This site posed a mixed chemical problem. On the target, a cysteine-rich CPCC domain-containing protein from Clostridia, exposed hydrophobic side chains lay among charged groups and open backbone. A nanobody had to cover the greasy parts while compensating any polar group that it deprived of water. No experiment underlies the binding outcomes described here: like the structures, they are computed predictions.

Target sequence: MINLTESYPCPVCGQHIFEEPDTYDMCPVCGWFDDGLQRIRPDMSGCNYLSLNEYREKWLKGEISRPILDYD

Starting nanobody: QVQLVESGGGLVQPGGSLRLSCAASGIILSLSSVGWYRQAPGKQRELVARSNDRGNILYADSVKGRFTISRDNDKSTVYLQMNSLKPEDTAVYYCNIVYLSPGGLTYEDSWGQGTQVTVSS

Co-folded model of the target and the binder:
């Protein structure tokens, strides 16, 4: 659920605040791309190849390294 | 009552072009985030292109430079121009729209029924 009046912490790590929903920006801490549809549908792929649920699981297990900026 | 109807799919030779349309009713398109997804048999649905209401657009790497998402807010219609089509683009294409709920407090999404695109050599 996305509330219009709240800050938007990264839904994976919670350590970065997206100022708006659905920005397509990358979280600088965990590498998650801000895809509003993946917040609503956490089992879908989207801007991130992994779903939100899959990405969270890997992040909690320490299986996600520092963000990869190789698409510049 | 949000309804999305895709059209414009069909059979095309490799290298050809198609333009998909998604007619949306029951929403304000200019305030919505819109996207095209595709699903080939036996595969999961994947993002093709997405456009927010602020001018940001993201394309899947496999379609960059070949596909263009756009919208016409007056006609409440989303488009996907597909050029240089390849056999691997064969799939059912779906539009998705993220919009404010009727109460205006949360976002919801809706999907169309899909339109088949077949690229055969």
């Amino acid at each position: 659920m996305i509330n219009l009046t709240e800050s938007y912490p990264c839904p994976v790590c919670g350590q970065h605040i997206f100022e708006e929903p659905d920005t397509y920006d990358m979280c600088p801490v965990c590498g998650w791309f801000d895809d509003g549809l993946q917040r609503i549908r956490p089992d879908m792929s989207g801007c991130n190849y992994l779903s939100l649920n899959e990405y969270r699981e890997k992040w909690l297990k320490g299986e996600i390294s520092r963000p990869i900026l190789d698409y510049d | 009552q949000v309804q999305l109807v895709e059209s414009g799919g069909g059979l095309v030779q490799p290298g050809g072009s198609l333009r998909l349309s998604c007619a949306a009713s029951g929403i304000i398109l200019s305030l919505s985030s819109v996207g095209w997804y595709r699903q080939a048999p036996g595969k999961q649905r994947e993002l093709v292109a997405r456009s927010n209401d602020r001018g940001n657009i993201l394309y899947a790497d496999s379609v960059k430079g070949r596909f263009t998402i756009s919208r016409d807010n007056d006609k409440s219609t989303v488009y996907l121009q597909m050029n240089s089509l390849k056999p691997e683009d064969t799939a059912v294409y779906y539009c998705n729209i993220v919009y404010l709920s009727p109460g205006g407090l949360t976002y919801e999404d809706s999907w169309g029924q899909g339109t088949q695109v077949t690229v055969s050599s």

Numbering runs sequentially along each chain, without an antibody scheme. In the starting model, the nanobody's CDR2 faced the target's stretch from Glu20 to Tyr24, while CDR3 reached both the target's N-terminus and its helix bearing Leu37 and Ile40. Framework residues covered the target's Leu37 and Met44. Each design made its swaps in the incumbent, the best nanobody so far, and was compared with it.

## Design 1: positions 56 and 105

Asn56→Ile in CDR2 was paired with Leu105→Gly in CDR3. The asparagine had rested against the target's Tyr24, and the leucine had only grazed the target's Ile2, Asn3 and Leu4.

The pair was predicted to stabilize the complex, and this design became the incumbent. Ile56 still lay on Tyr24, plausibly a better partner for a hydrocarbon than for an amide, and Gly105 formed a backbone-to-backbone hydrogen bond with Leu4. Polar contacts also shifted elsewhere, so neither swap could be credited alone.

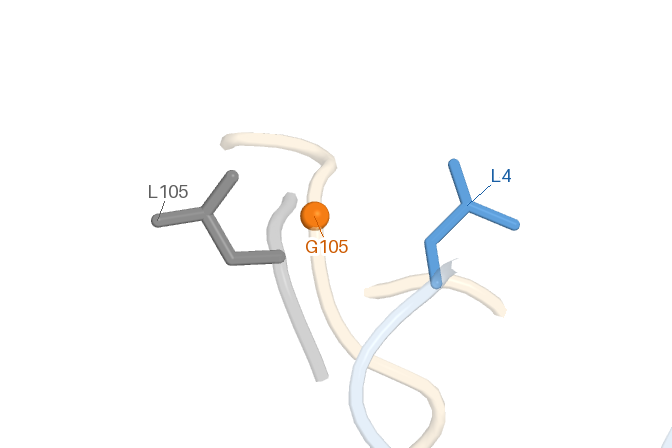
Leu105→Gly beside the target's Leu4, with the old side chain gray, the new residue orange and the target blue. Throughout, dashed lines are the polar contacts of just the one model drawn; only those that persist from model to model count as bonds in the text.

## Design 2: positions 100 and 105

Leu100→Pro came with Gly105→Leu. Both old residues met the target's Leu4, the leucine glancingly and the glycine through its backbone hydrogen bond.

Predicted affinity fell sharply, and the model gave no reliable pose. Leucine at 105 had been compatible with docking at the start, which cast more suspicion on proline, whose ring could have distorted CDR3.

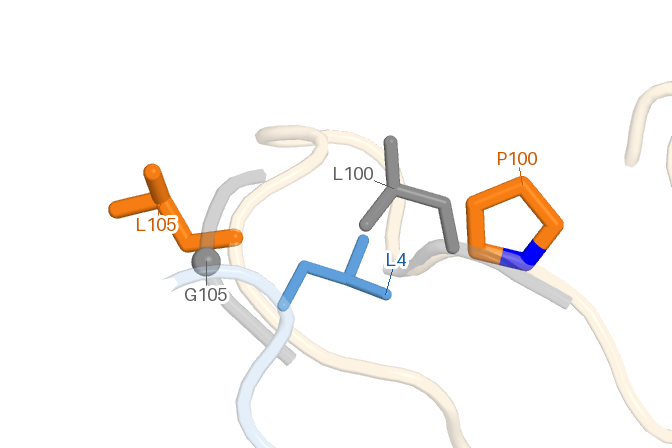
Leu100→Pro and Gly105→Leu near the target's Leu4.

## Design 3: positions 100 and 109

Here the swaps were Leu100→Met and Asp109→Ile. Leu100 had brushed the target's Leu4, while Asp109 lay against the target's Leu37 and Ile40 and formed a salt bridge with its Arg41.

This combination was predicted to destabilize the complex severely, leaving its geometry uncertain. Isoleucine could offer Arg41 no countercharge, a likelier cost than the conservative change to methionine.

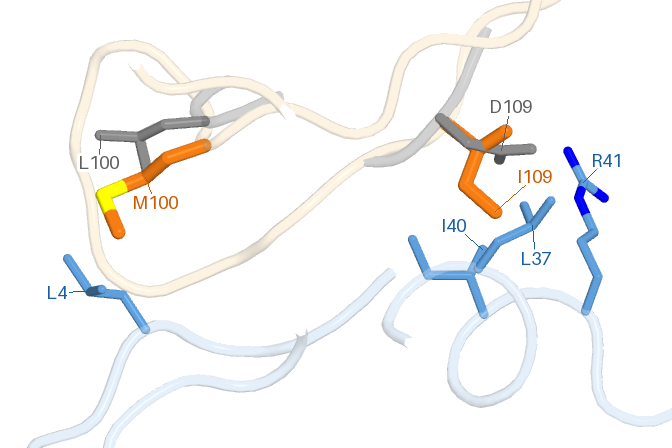
Asp109→Ile and Leu100→Met laid onto the incumbent's pose, with the target's Leu4, Leu37, Ile40 and Arg41.

## Design 4: positions 51 and 52

Ser51→Glu and Asn52→Gln altered neighbours in CDR2. The serine had hardly reached the target's Tyr24; the asparagine packed against that ring and hydrogen-bonded to the target's backbone at Asp22 and Thr23.

Predicted affinity was far lower, with no dependable docking. Glutamine may have overshot the backbone groups, and glutamate added bulk and negative charge near an acidic surface.

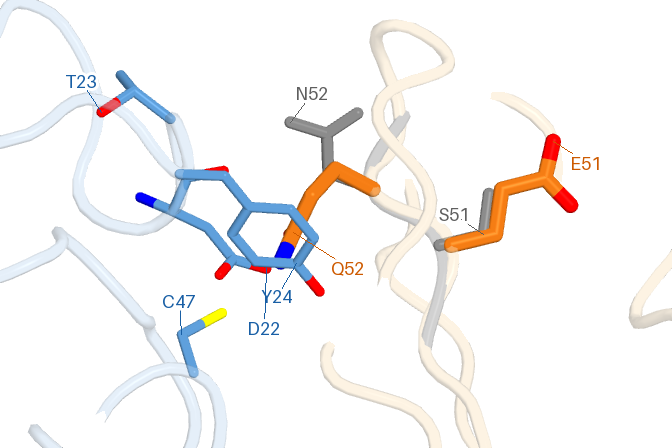
Ser51→Glu and Asn52→Gln laid onto the incumbent's pose, beside the target's Asp22, Thr23 and Tyr24.

## Design 5: positions 52 and 100

Asn52→Ser was combined with Leu100→Pro, replacing the amide that bonded to the target's Asp22 and Thr23 backbone and the leucine that skimmed its Leu4.

The model predicted strong destabilization and could not place the nanobody with confidence. Serine may have been too short to reach, but proline had already appeared in one such loss and might have sufficed.

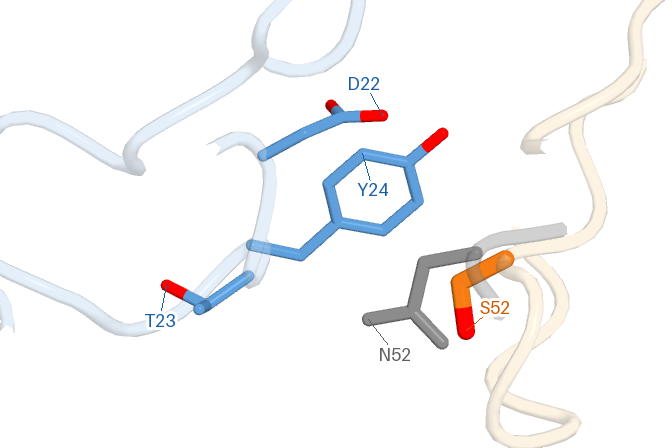
Asn52→Ser beside the target's Asp22, Thr23 and Tyr24.

## Design 6: positions 33 and 58

Ser33→Trp in CDR1 accompanied Leu58→Val in CDR2. Ser33 had hydrogen-bonded to the target's Asp22, and Leu58 had leaned on the target's Cys47.

A large drop in predicted affinity followed, again without a trustworthy pose. An indole probably could not fit where a small hydroxyl had met Asp22, though the shorter valine may also have lost packing.

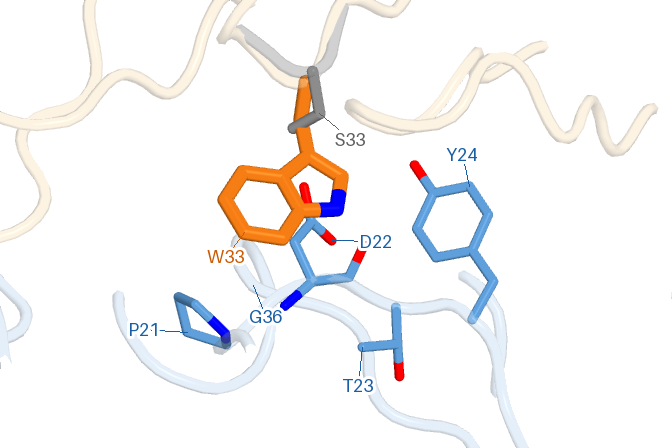
Ser33→Trp laid onto the incumbent's pose, among the target's Pro21, Asp22, Tyr24 and Gly36.

## Design 7: positions 52 and 58

Asn52→Ile and Leu58→Phe came together. The asparagine had engaged the target's Tyr24 and the backbone just before it, and the leucine had touched the target's Cys47.

Predicted affinity was essentially unchanged, so the incumbent stayed. Ile52 kept the Tyr24 contact without the hydrogen bonds, and Phe58 remained on Cys47. The nanobody's Ser33 lost its bond to Asp22, while its Arg54 gained one to the Thr23 backbone. Gains and losses may have cancelled, and Asn52 was evidently replaceable in this pairing.

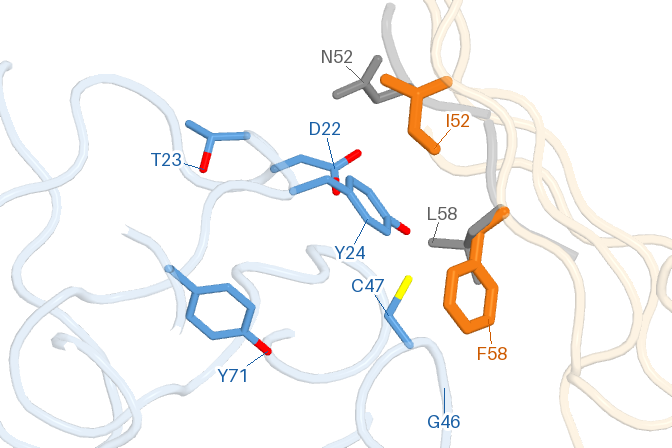
Asn52→Ile and Leu58→Phe with the target's Asp22, Thr23, Tyr24 and Cys47.

## Design 8: positions 52 and 107

Asn52→Phe, at the same contact with the target's Asp22, Thr23 and Tyr24, was joined by Tyr107→Phe. The tyrosine had packed against the target's Leu4 and Pro21, its backbone bonded to that of the target's Ile2.

The complex was predicted to be much less stable, and no convincing pose emerged. Since position 107 lost only a hydroxyl, crowding by a ring at 52 seemed the likelier cause.

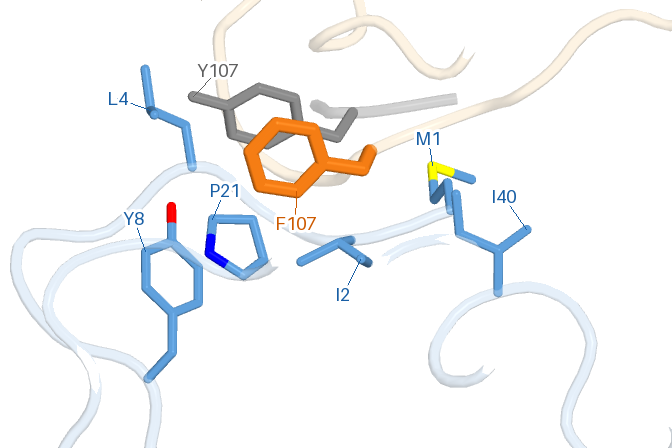
Tyr107→Phe laid onto the incumbent's pose, near the target's Ile2, Leu4 and Pro21.

## Design 9: positions 53 and 106

The swaps were Asp53→Arg and Thr106→Trp. The aspartate had sat close to the like charge of the target's Glu20, and the threonine against the target's Met1.

Predicted affinity rose markedly, making this the incumbent. Arg53 formed a salt bridge with Glu20 and a hydrogen bond to the target's Pro21 backbone, while the neighbouring Arg54 gained a salt bridge to the target's Asp25. Turning repulsion into attraction was the clearest explanation, although Trp106, still on Met1, may have contributed a broader hydrophobic face.

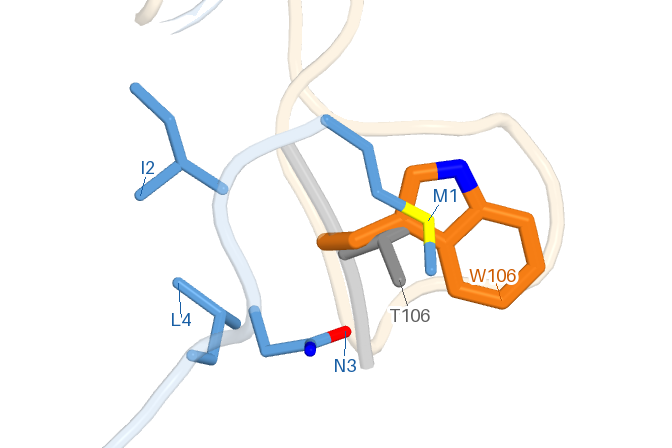
Thr106→Trp beside the target's Met1, Ile2, Asn3 and Leu4.

## Design 10: positions 52 and 54

Asn52→Leu was paired with Arg54→His. Asn52 had retained its bonds to the target's backbone and its contact with Tyr24; Arg54 bridged the target's Glu20 and Asp25 and lay on its Thr23.

The swaps were predicted to destabilize the complex greatly. Leu52 kept only the Tyr24 packing, and His54, shorter and mostly uncharged, made just faint contact. A new salt bridge from Arg53 to the target's Asp22 did not compensate. Because an aliphatic residue at 52 had been tolerated once, the lost arginine looked more costly.

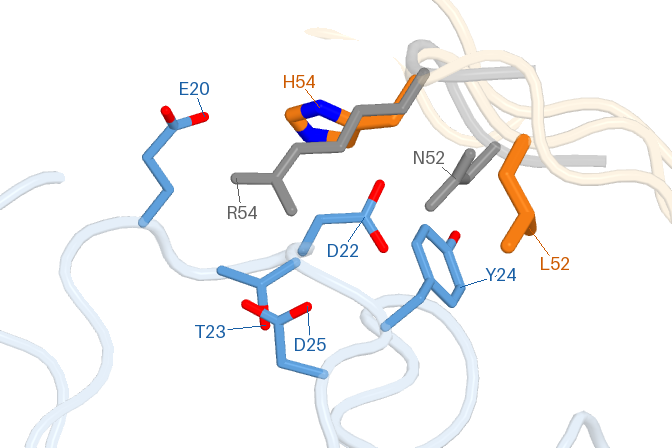
Arg54→His and Asn52→Leu along the target's stretch from Glu20 to Asp25.

## Design 11: positions 33 and 105

Ser33→Tyr and Gly105→Ile replaced two small residues, hydrogen-bonded respectively to the target's Asp22 and to its Leu4 backbone.

Predicted affinity dropped steeply and the docking became unreliable. The result echoed tryptophan at 33, suggesting little room there, though a β-branched residue at 105 might also have strained CDR3.

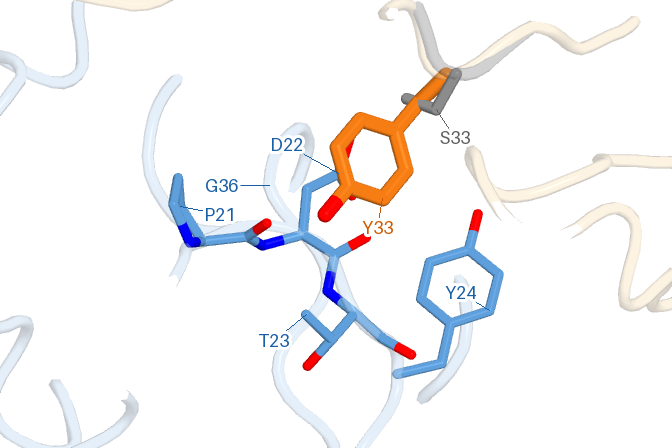
Ser33→Tyr laid onto the incumbent's pose, near the target's Pro21, Asp22, Tyr24 and Gly36.

## Design 12: positions 33 and 51

Ser33→Thr and Ser51→Thr each added a methyl group. Ser33 had bonded to the target's Asp22, and Ser51 had lain at the fringe of its Tyr24.

Predicted affinity was much lower. Both threonines preserved those contacts, but the nanobody's Asn52 lost its bond to the Asp22 backbone and its Val98 left the target's Ile40. Branching may have nudged the loops, yet the contacts did not fully explain so large a loss.

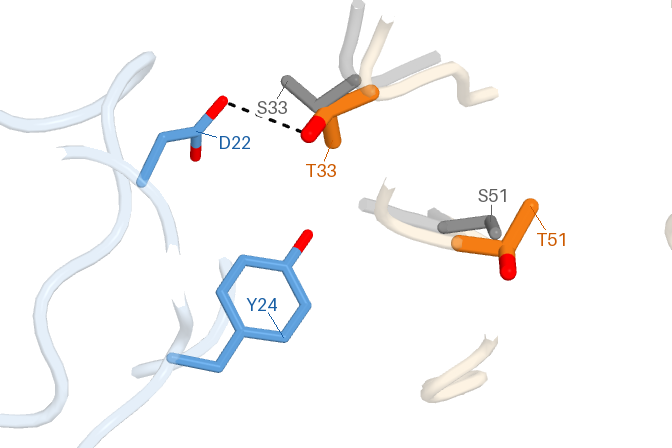
Ser33→Thr and Ser51→Thr beside the target's Asp22 and Tyr24.

## Design 13: positions 51 and 107

Ser51→Phe came with Tyr107→Asp. The serine had scarcely met the target's Tyr24, whereas the tyrosine covered the target's Leu4 and Pro21 and paired with its Ile2 backbone.

Heavy destabilization was predicted, with no credible pose. Aspartate put a charge against a nonpolar patch, and phenylalanine may have overfilled position 51; either could have been enough.

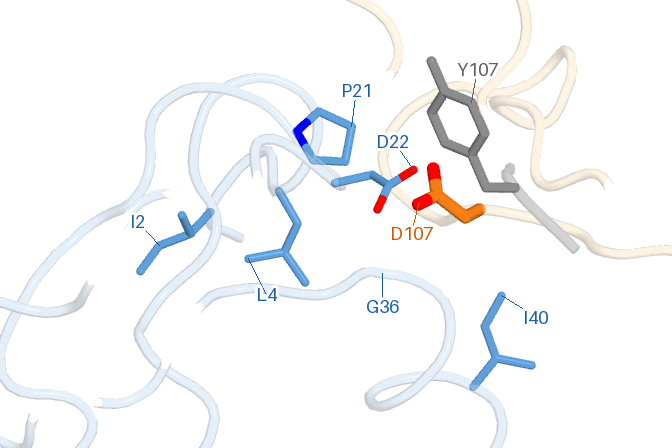
Tyr107→Asp near the target's Ile2, Leu4, Pro21 and Asp22.

## Design 14: positions 56 and 109

Ile56→Tyr was combined with Asp109→Asn. Ile56 had rested on the target's Tyr24, and Asp109 had lain along the target's Leu37 and Ile40 while pairing with its Arg41.

Predicted affinity was again far lower, and the pose was uncertain. Asparagine kept aspartate's shape without its charge, which together with design 3 pointed to the salt bridge. The bulkier Tyr56 could not be ruled out.

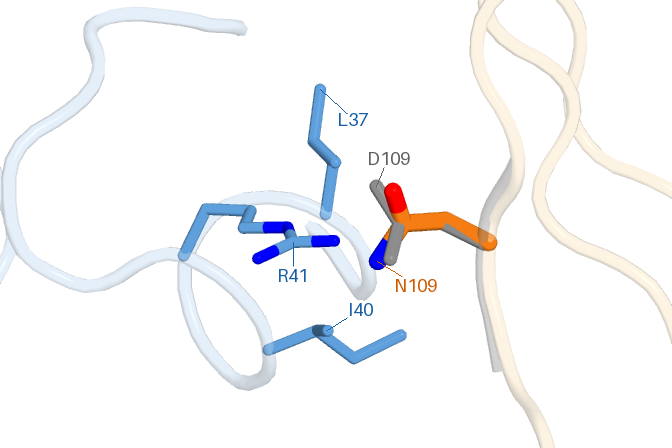
Asp109→Asn laid onto the incumbent's pose, against the target's Leu37, Ile40 and Arg41.

## Design 15: positions 58 and 106

Leu58→Ile and Trp106→Tyr were made together. The leucine had packed against the target's Tyr24 and Cys47, and the tryptophan against its Met1.

These swaps were predicted to stabilize the complex, and both passed into the new incumbent. Ile58 kept its partners and also reached the target's Tyr71, while Tyr106 stayed on Met1. The extra packing offered a plausible reason, though the two effects were not separated.

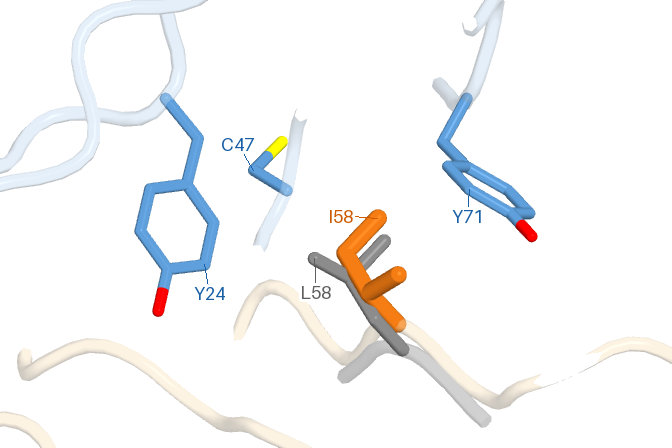
Leu58→Ile among the target's Tyr24, Cys47 and Tyr71.

## Design 16: positions 53 and 100

Arg53→Tyr accompanied Leu100→Met. The arginine had engaged the target's Glu20 and Pro21 backbone, and the leucine by now packed against the target's Leu4.

Predicted affinity was lower. Tyr53 hydrogen-bonded to Glu20 and touched the target's Asp22, while Met100 maintained the Leu4 contact. Trading a salt bridge for a neutral hydrogen bond probably accounted for the decline, consistent with design 9.

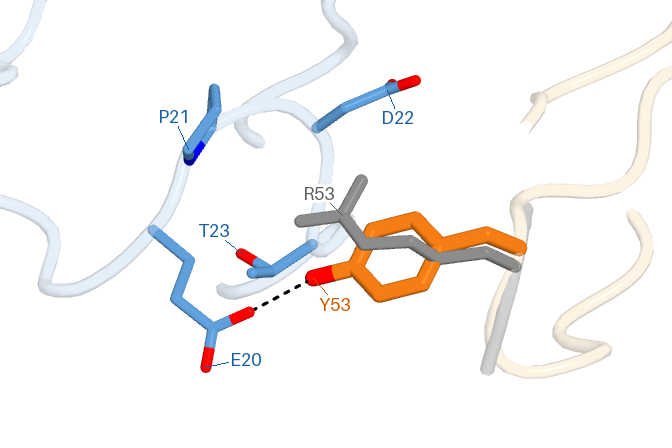
Arg53→Tyr beside the target's Glu20, Pro21, Asp22 and Thr23.

## Design 17: positions 106 and 107

Tyr106→Ile and Tyr107→Phe changed adjacent CDR3 residues. The first had covered the target's Met1; the second had met its Leu4, Pro21 and Ile2 backbone.

The pair was predicted to destabilize the complex. All those contacts survived and Phe107 added packing on Ile2, so they gave no clear explanation. Position 106 may have preferred a flat ring, or the hydroxyl at 107 may have mattered.

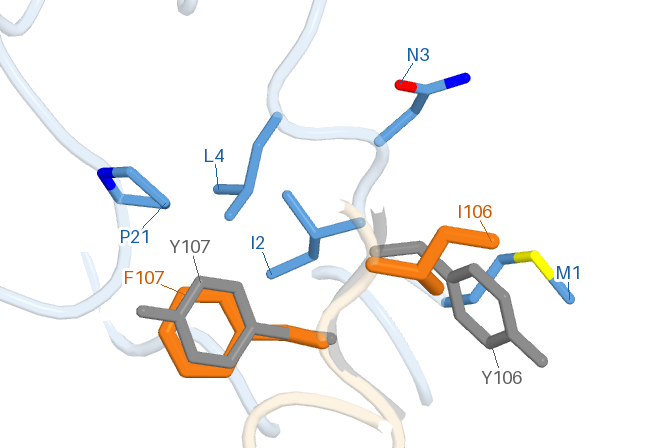
Tyr106→Ile and Tyr107→Phe with the target's Met1, Ile2, Leu4 and Pro21.

## Design 18: positions 105 and 107

Gly105→Leu was paired with Tyr107→Met. The old residues had bonded through their backbones to the target's Leu4 and Ile2 respectively, and the tyrosine ring had touched its Leu4 and Pro21.

Predicted affinity stayed about level, and the incumbent was retained. Both backbone bonds persisted, and Met107 packed against Ile2 and Leu4 while giving up Pro21. Neither glycine at 105 nor a ring or hydroxyl at 107 therefore seemed essential, which made proline the stronger suspect in design 2 and Ile106 in design 17.

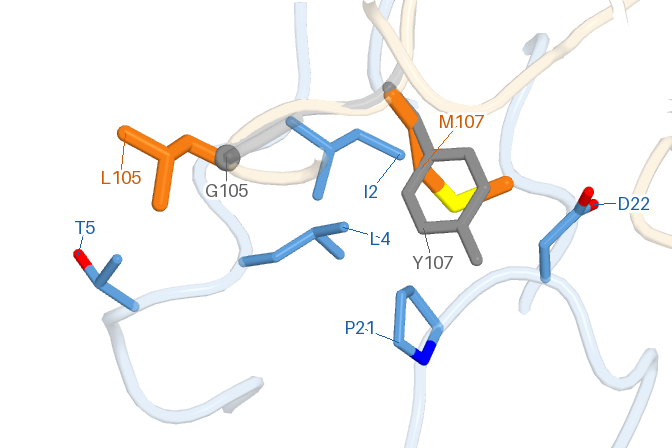
Gly105→Leu and Tyr107→Met near the target's Ile2, Leu4 and Pro21.

## The resulting nanobody

Design 15 was the best overall, with a confidently modelled interface and much higher predicted affinity than the start. It carried Asp53→Arg, Asn56→Ile, Leu58→Ile, Leu105→Gly and Thr106→Tyr.

Final nanobody: QVQLVESGGGLVQPGGSLRLSCAASGIILSLSSVGWYRQAPGKQRELVARSNRRGIIIYADSVKGRFTISRDNDKSTVYLQMNSLKPEDTAVYYCNIVYLSPGGGYYEDSWGQGTQVTVSS

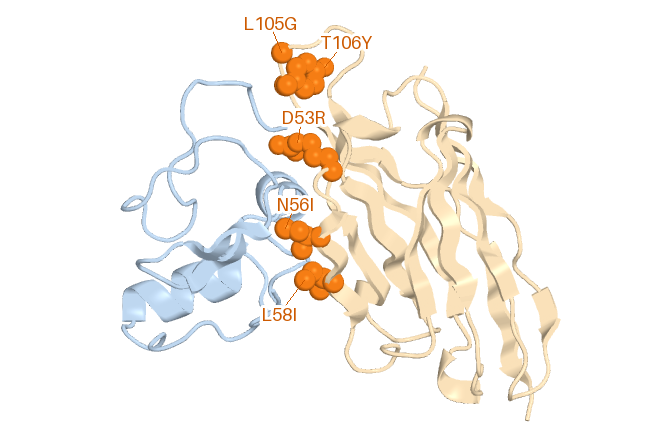
The final complex, with the target pale blue, the nanobody pale orange and the side chains that differ from the start as orange spheres.

## What the target wanted

The predictions favored complementary charge in two places: arginines at nanobody positions 53 and 54 against the target's Glu20 and Asp25, and aspartate at 109 against its Arg41. Between them they favored hydrophobic cover, with isoleucines at 56 and 58 around the target's Tyr24. The nanobody's Tyr37, Val98 and Trp111 covered the target's Leu37, Ile40 and Met44, though these positions were never varied.

Along the target's N-terminus, the better models paired the backbone at nanobody positions 105 and 107 with Leu4 and Ile2, and placed an aromatic ring at 106 on Met1. Tyrosine or methionine served at 107, with leucine at 100. Near the target's Asp22 they kept serines at 33 and 51 and asparagine at 52, where isoleucine was tolerated in one pairing.

The predictions disfavored anything larger than serine at 33 or 51, proline at 100, an acid at 53 or 107, and loss of charge at 53, 54 or 109. Every swap came with a partner, so these preferences remained inferences, firmest where different pairings agreed.